Q: What surface of the target does this minibinder cover?

A: The target is a TfoX C-terminal domain-containing protein from Gammaproteobacteria. The binder covers the beginning of a helix, a loop bearing an arginine, and a neighboring patch of hydrophobic side chains.

Q: Here is the target sequence: MSNDLLLLKNLGKTSVLWLHAVGIRTVDELRNRGSAGAYMAVCARGFRTSKVLLYALEGALLNIHWNELTPQHKQALLAQARALAQEHEIAHKLR

And here is the 65-residue starting binder: MSLSIRERFDAQVDDILADDDPDTRRRLRAAARRISPATYARYIGIFDPSALLDLLEAVADELEQ

Folding the sequences together gives this model.
Amino acid sequence: MSNDLLLLKNLGKTSVLWLHAVGIRTVDELRNRGSAGAYMAVCARGFRTSKVLLYALEGALLNIHWNELTPQHKQALLAQARALAQEHEIAHKLR
Amino acid sequence: MSLSIRERFDAQVDDILADDDPDTRRRLRAAARRISPATYARYIGIFDPSALLDLLEAVADELEQ
């Protein structure tokens, strides 16, 4: 299996450019960062993204189209992303 | 019962914006209505929802100028 992000479902040139901008260049790096972590990094960089990117990234790691995620799975991903956002704000304030 | 290209585009827009806040949905749906058939046809069947989102944001920015 290639480590090339462009070979993943749901991801094309636009999504991959955004991932590169936040230091995610390979499938292994995306997997290590997780869908919620990668999504939050792209948002923090200032790209005007949508929750659909979070779903696209998770689907890419699971090899399914993002529309195949259940509502329950989407809710869990959003909760994970919100928790990461809160951790970032807390860490930022302590500096 | 096949959907027209316009109907498929509108459904695709609705899908990518489904969980966004109402103000974002209104803004980007308004942008979607301004996109010509020649342009939106290029986005039907693209796997990357970020590509369509990027287009919608660019068009919305044009409308706000």

How is each mutant judged?

A: Against the template, meaning the best design so far, on which its swaps are made. All structures and binding changes here are computed predictions, not measurements.

Q: Does D54E with E57S strengthen or weaken the complex?

A: Neither, by prediction, so the template stays. Both sit in the binder's fourth helix. The longer E54 hydrogen-bonds to target T14, which D54 only grazed, while S57 gives up a salt bridge to target R48. The gain and loss may cancel.

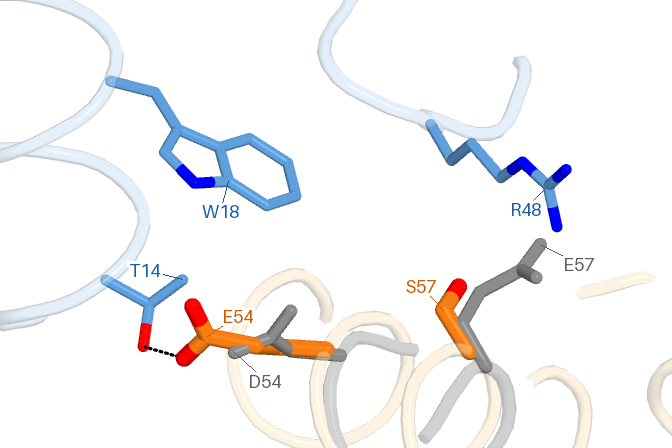
D54E and E57S near target T14, W18 and R48, with old side chains gray, new ones orange and target residues blue. Throughout, dashed lines are the polar contacts of just the one model drawn; only those that persist from model to model count as bonds in the text.

Q: Can I order E57Y without worrying about losing binding?

A: Yes, binding is predicted to improve. The salt bridge goes, but tyrosine still lies against target R48, and binder D20 gains contact with target S50. An aromatic ring may suit arginine's flat, charged end. E57Y joins the template.

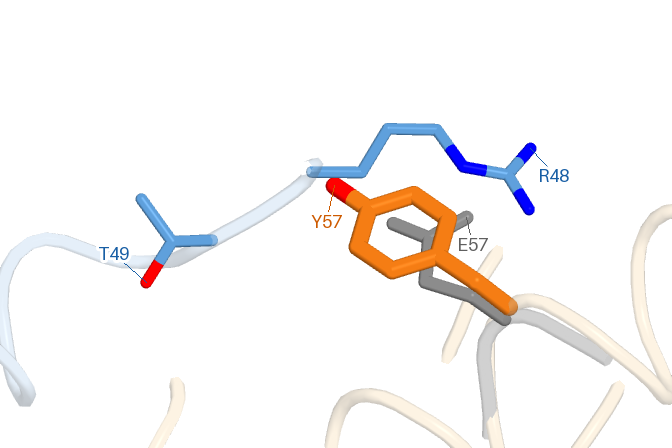
E57Y beside target R48 and T49.

Q: Is I16L with Y57Q something I'd regret ordering?

A: Probably; predicted binding gets worse. In the first helix, L16 keeps target V52 and adds W66, but loses the backbone hydrogen bond to target S50. Q57 leaves target R48 to touch W18 and hydrogen-bond to T49. The binder shifts, and its D48 loses contact with target L11 and a bond to G12. Neither swap can be blamed alone.

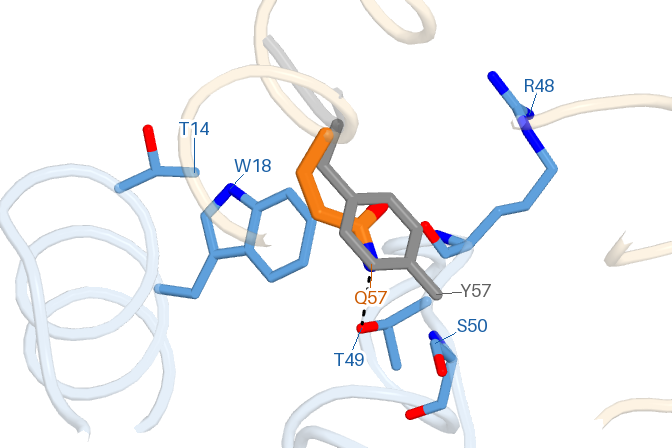
Y57Q with target T14, W18, R48, T49 and S50, the old binder laid onto the new pose.

Q: Can you tell me whether Y57S with Q65D improves or worsens binding?

A: It worsens it in the model. Serine still touches target R48, though it offers less surface than a ring, and binder position 65 has no lasting contact either way. Binder I16 also loses its backbone bond to target S50. The missing ring is a plausible cause, but is not isolated here.

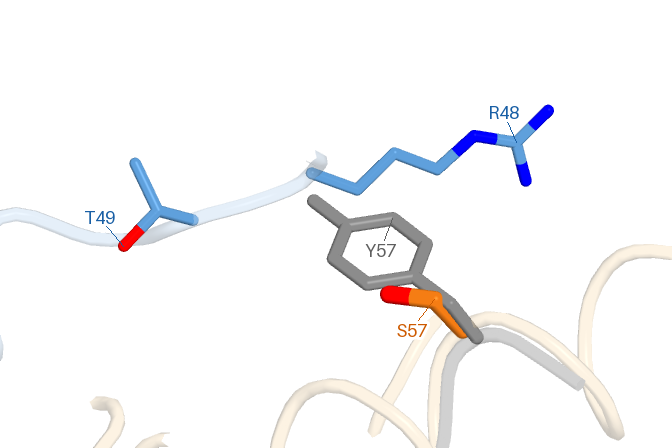
Y57S beside target R48 and T49.

Q: If A51T were made, would you call the result a stronger or weaker binder?

A: Much weaker, by prediction. A51, in the fourth helix, only brushes target T14. Threonine branches close to the backbone, which might crowd this spot or strain the helix, but the mutant cannot be placed reliably, so no contacts confirm that.

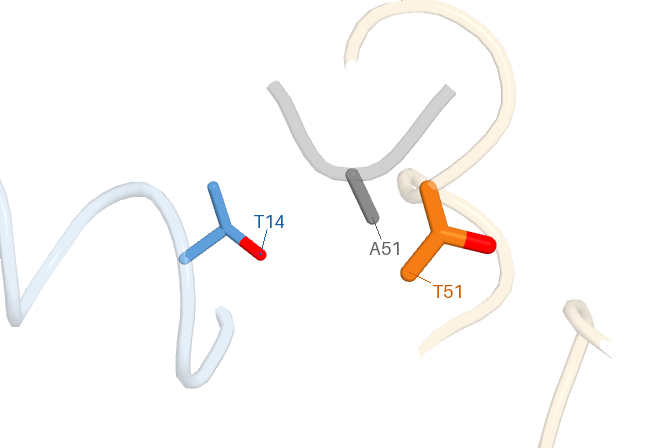
A51T near target T14, laid onto the template's pose.

Q: What's the binding verdict on F47N with D48Y?

A: Unfavorable: weaker predicted binding. Both lie in the loop before the fourth helix. N47 keeps contact with target H65 and adds a hydrogen bond. Y48 rests on target N10, L11 and G12, but loses aspartate's bonds to the backbone of G12, T14 and S15 and to the S15 side chain. A carboxylate suits the exposed amides where a helix begins, so that loss probably dominates.

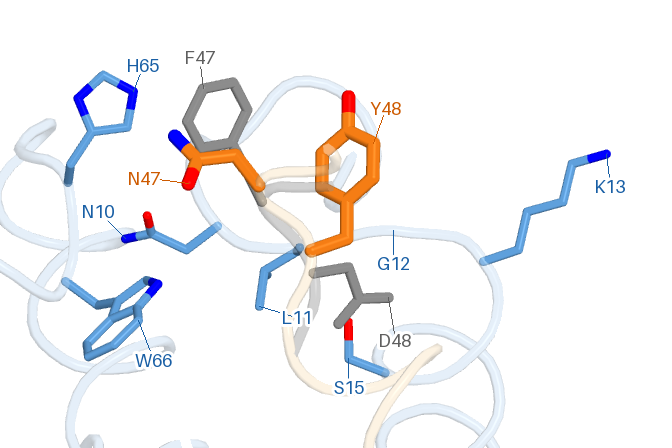
D48Y and F47N with target N10, L11, G12, K13, S15, H65 and W66.

Q: Does S50D with Y57E strengthen or weaken the complex?

A: It is predicted to weaken it greatly, leaving no dependable bound structure. Binder S50, early in the fourth helix, nestles against target T14, S15 and W18 and hydrogen-bonds to S15. Burying a charge there may be costly, though this mutant also gives up the favorable Y57.

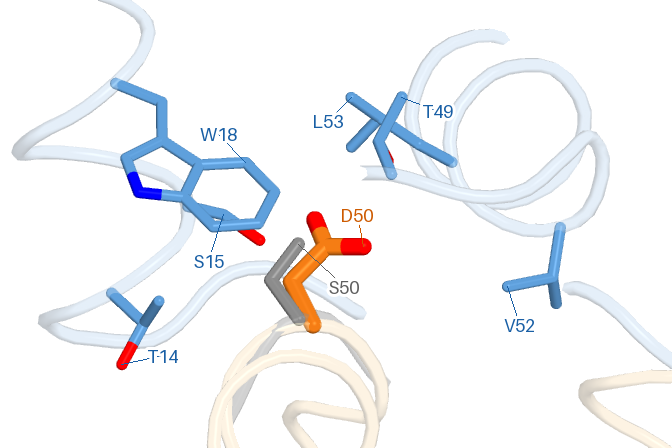
S50D laid onto the template's pose, among target T14, S15, W18, T49, V52 and L53.

Q: Can I order P49M with A51Q without worrying about losing binding?

A: No, binding is expected to drop sharply. P49 opens the fourth helix against target V52 and A56, and A51 lies at the edge of target T14. Longer, flexible side chains may fit poorly, but the mutant's placement is too uncertain to say which matters.

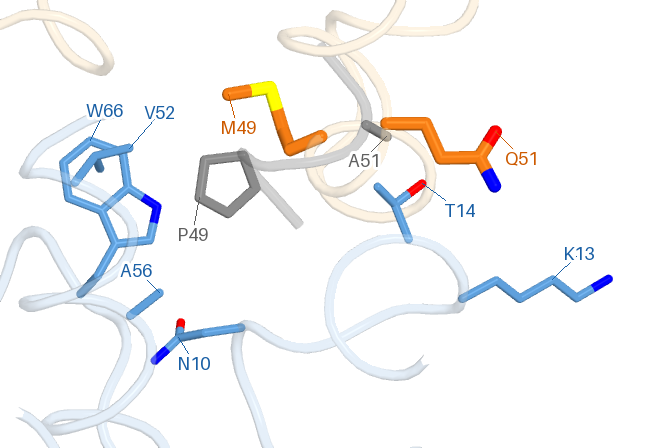
P49M and A51Q laid onto the template's pose, with target N10, K13, T14, V52, A56 and W66.

Q: Would I regret ordering A51V with D61H?

A: Probably; computed binding gets far worse, and no reliable complex emerges. D61H removes the acid that pairs with target R48 from late in the fourth helix. Valine at 51 branches like threonine, so either swap could be responsible.

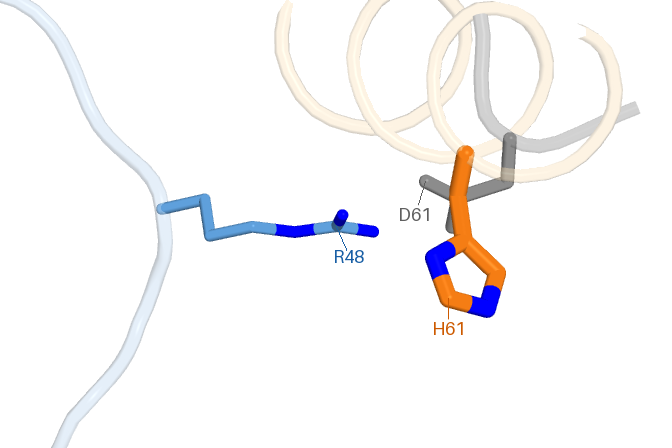
D61H near target R48, laid onto the template's pose.

Q: Does D15N with D54F improve or worsen binding?

A: It improves it in the prediction, and both swaps enter the template. The contacts don't explain why. In the first helix, D15 rested on target W66, which N15 only skims, while F54 hardly reaches target T14. Neither swap can take the credit alone.

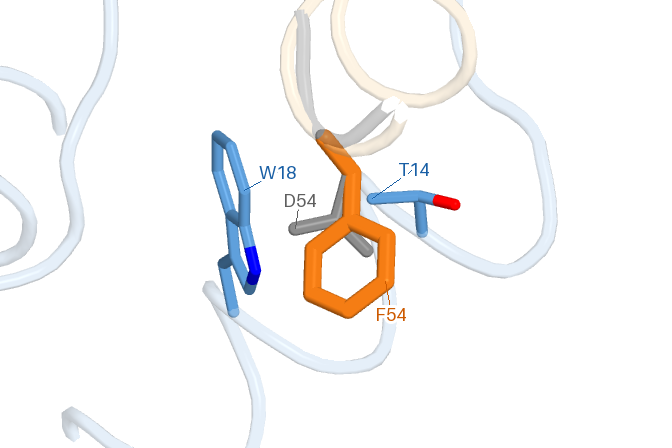
D54F near target T14 and W18.

Q: If A51D were made, would the binder be stronger or weaker?

A: Stronger, as modelled, so A51D is carried forward. Where alanine merely brushed target T14, aspartate hydrogen-bonds to both its backbone and its side chain. Binder I46 also gains contact with target H65, and D48 with target N10. Position 51 evidently has room beyond alanine, and a short, acidic side chain may match this helix end as threonine, valine and glutamine do not.

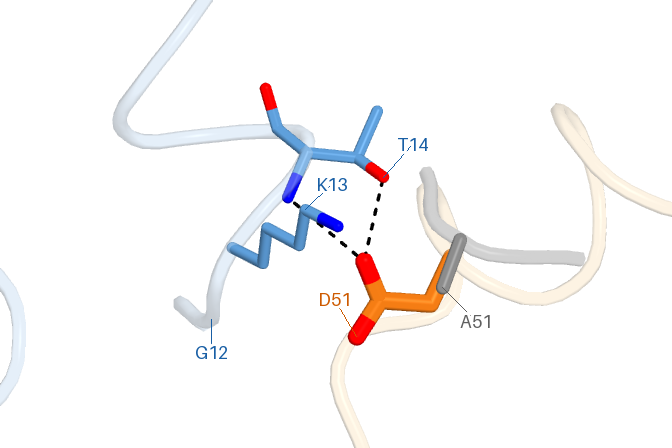
A51D beside target G12, K13 and T14.

Q: What's the verdict on P49I?

A: Unfavorable: predicted binding weakens. Isoleucine keeps target V52 but trades W66 for target L53. Nearby, binder I46 leaves target H65, and D48 leaves target N10 and L11. New hydrogen bonds to the backbone of target T14 and T49 don't compensate. Proline's rigidity may hold the preceding loop in place.

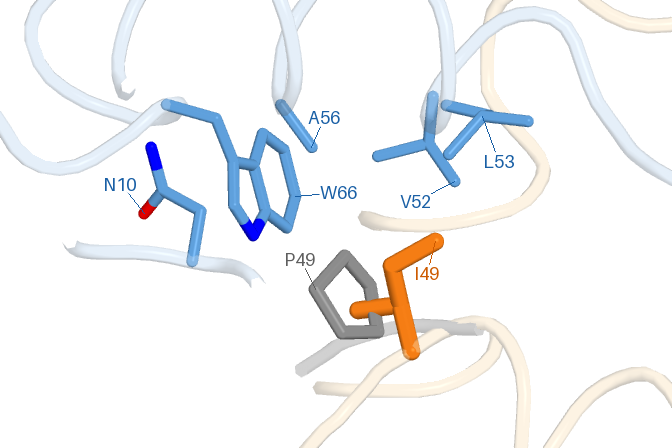
P49I with target N10, V52, L53, A56 and W66.

Q: Does D48L strengthen or weaken the complex?

A: It weakens the modelled complex greatly. Leucine touches target N10, L11 and G12 just as aspartate does, but cannot make its hydrogen bonds to G12 and S15. With no other swap involved, this points to polar bonding as the main job of binder position 48.

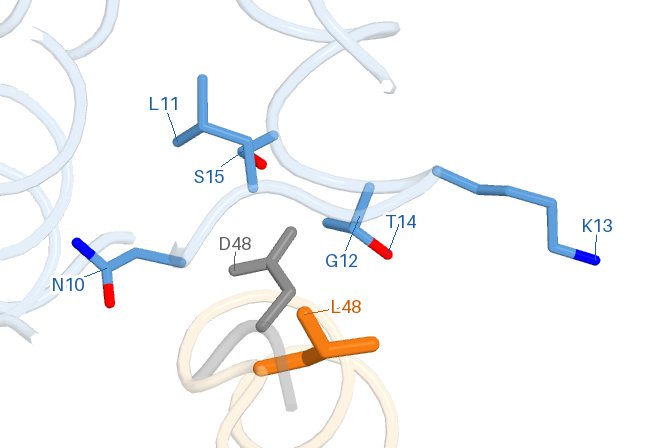
D48L against target N10, L11, G12, K13, T14 and S15.

Q: Can I order I46T without worrying about losing binding?

A: No, predicted binding falls steeply. I46, in the same binder loop, leans on target H65, whereas the smaller, more polar threonine finds no stable partner. Binder F47 picks up contact with H65 without rescuing the mutant. Isoleucine's bulk may also support the loop's shape.

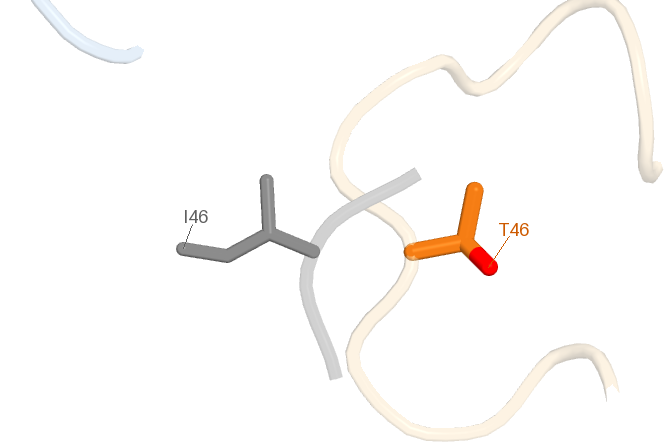
I46T, with the old binder laid onto the new pose and no target residue near enough to draw.

Q: Is R27E something I'd regret ordering, binding-wise?

A: Probably; binding is predicted to get worse. R27, in the second helix, sits near the like charge of target R48, and glutamate turns that into a salt bridge. That looks helpful, so the contacts don't account for the result.

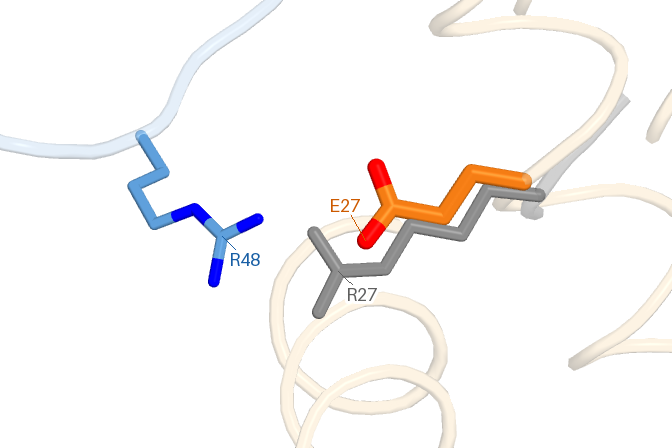
R27E beside target R48.

Q: Can you tell me whether S50L improves or worsens binding?

A: It worsens it greatly in the model. Leucine keeps contact with target T14 and W18 and spreads onto target S15 and L53, but the hydrogen bond to S15 disappears, and binder D48 loses target N10. Together with the mutant containing S50D, this suggests a site for something small, polar and uncharged.

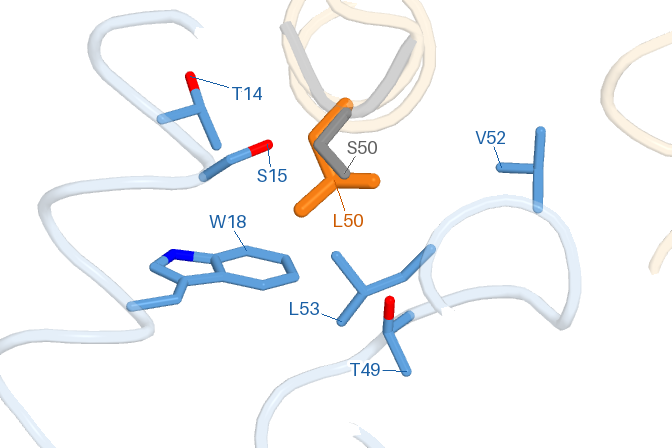
S50L among target T14, S15, W18, T49, V52 and L53.

Q: Would L53M make a stronger or weaker binder?

A: A far weaker one, by prediction. Binder L53, in the fourth helix, sits against target T49 and S50, and methionine keeps only the latter. Binder D19 also loses its backbone hydrogen bond to target K51. Leucine's branched shape may seat this target loop better than a flexible chain does.

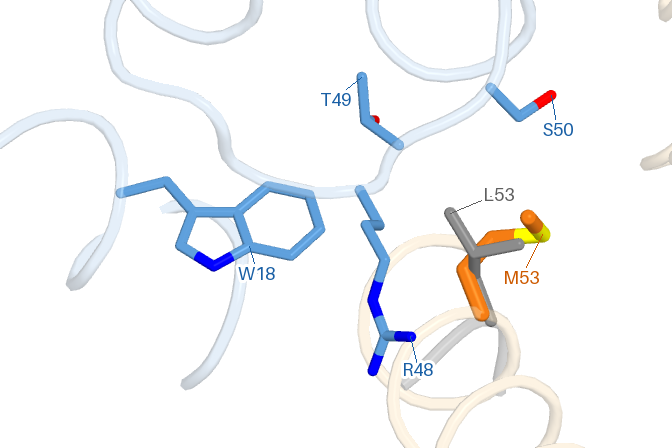
L53M with target W18, R48, T49 and S50.

Q: Which design comes out best overall?

A: The template carrying D15N, A51D, D54F and E57Y. It is predicted to bind far better than the start, with a confidently modelled interface.

Its sequence is: MSLSIRERFDAQVDNILADDDPDTRRRLRAAARRISPATYARYIGIFDPSDLLFLLYAVADELEQ

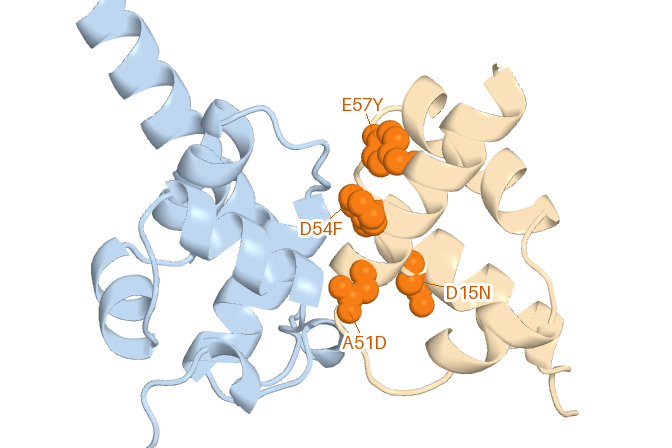
The final complex, with the target pale blue, the binder pale orange and side chains that differ from the start as orange spheres.

Q: What does this target want from a binder?

A: Around target G12 to S15, the predictions favor short hydrogen-bonding side chains: aspartate at binder positions 48 and 51, and serine at 50. Beside them, they favor particular hydrophobic shapes, with I46 on target H65, P49 on target V52 and W66, and L53 on target T49 and S50.

At target R48, the preferred arrangement is tyrosine at binder position 57, with D61 supplying a salt bridge. Binder I16, D19 and D20 hold the target's S50 to Y55 stretch, though no mutant isolates their contributions or that of D61. Binder N15 and F54 are supported only as a pair.

The predictions argue against trading the hydrogen bonds at 48 or 50 for hydrophobic bulk, branching near the backbone at 51, reshaping 46, 49 or 53, and reversing the charge at 27, even for a new salt bridge.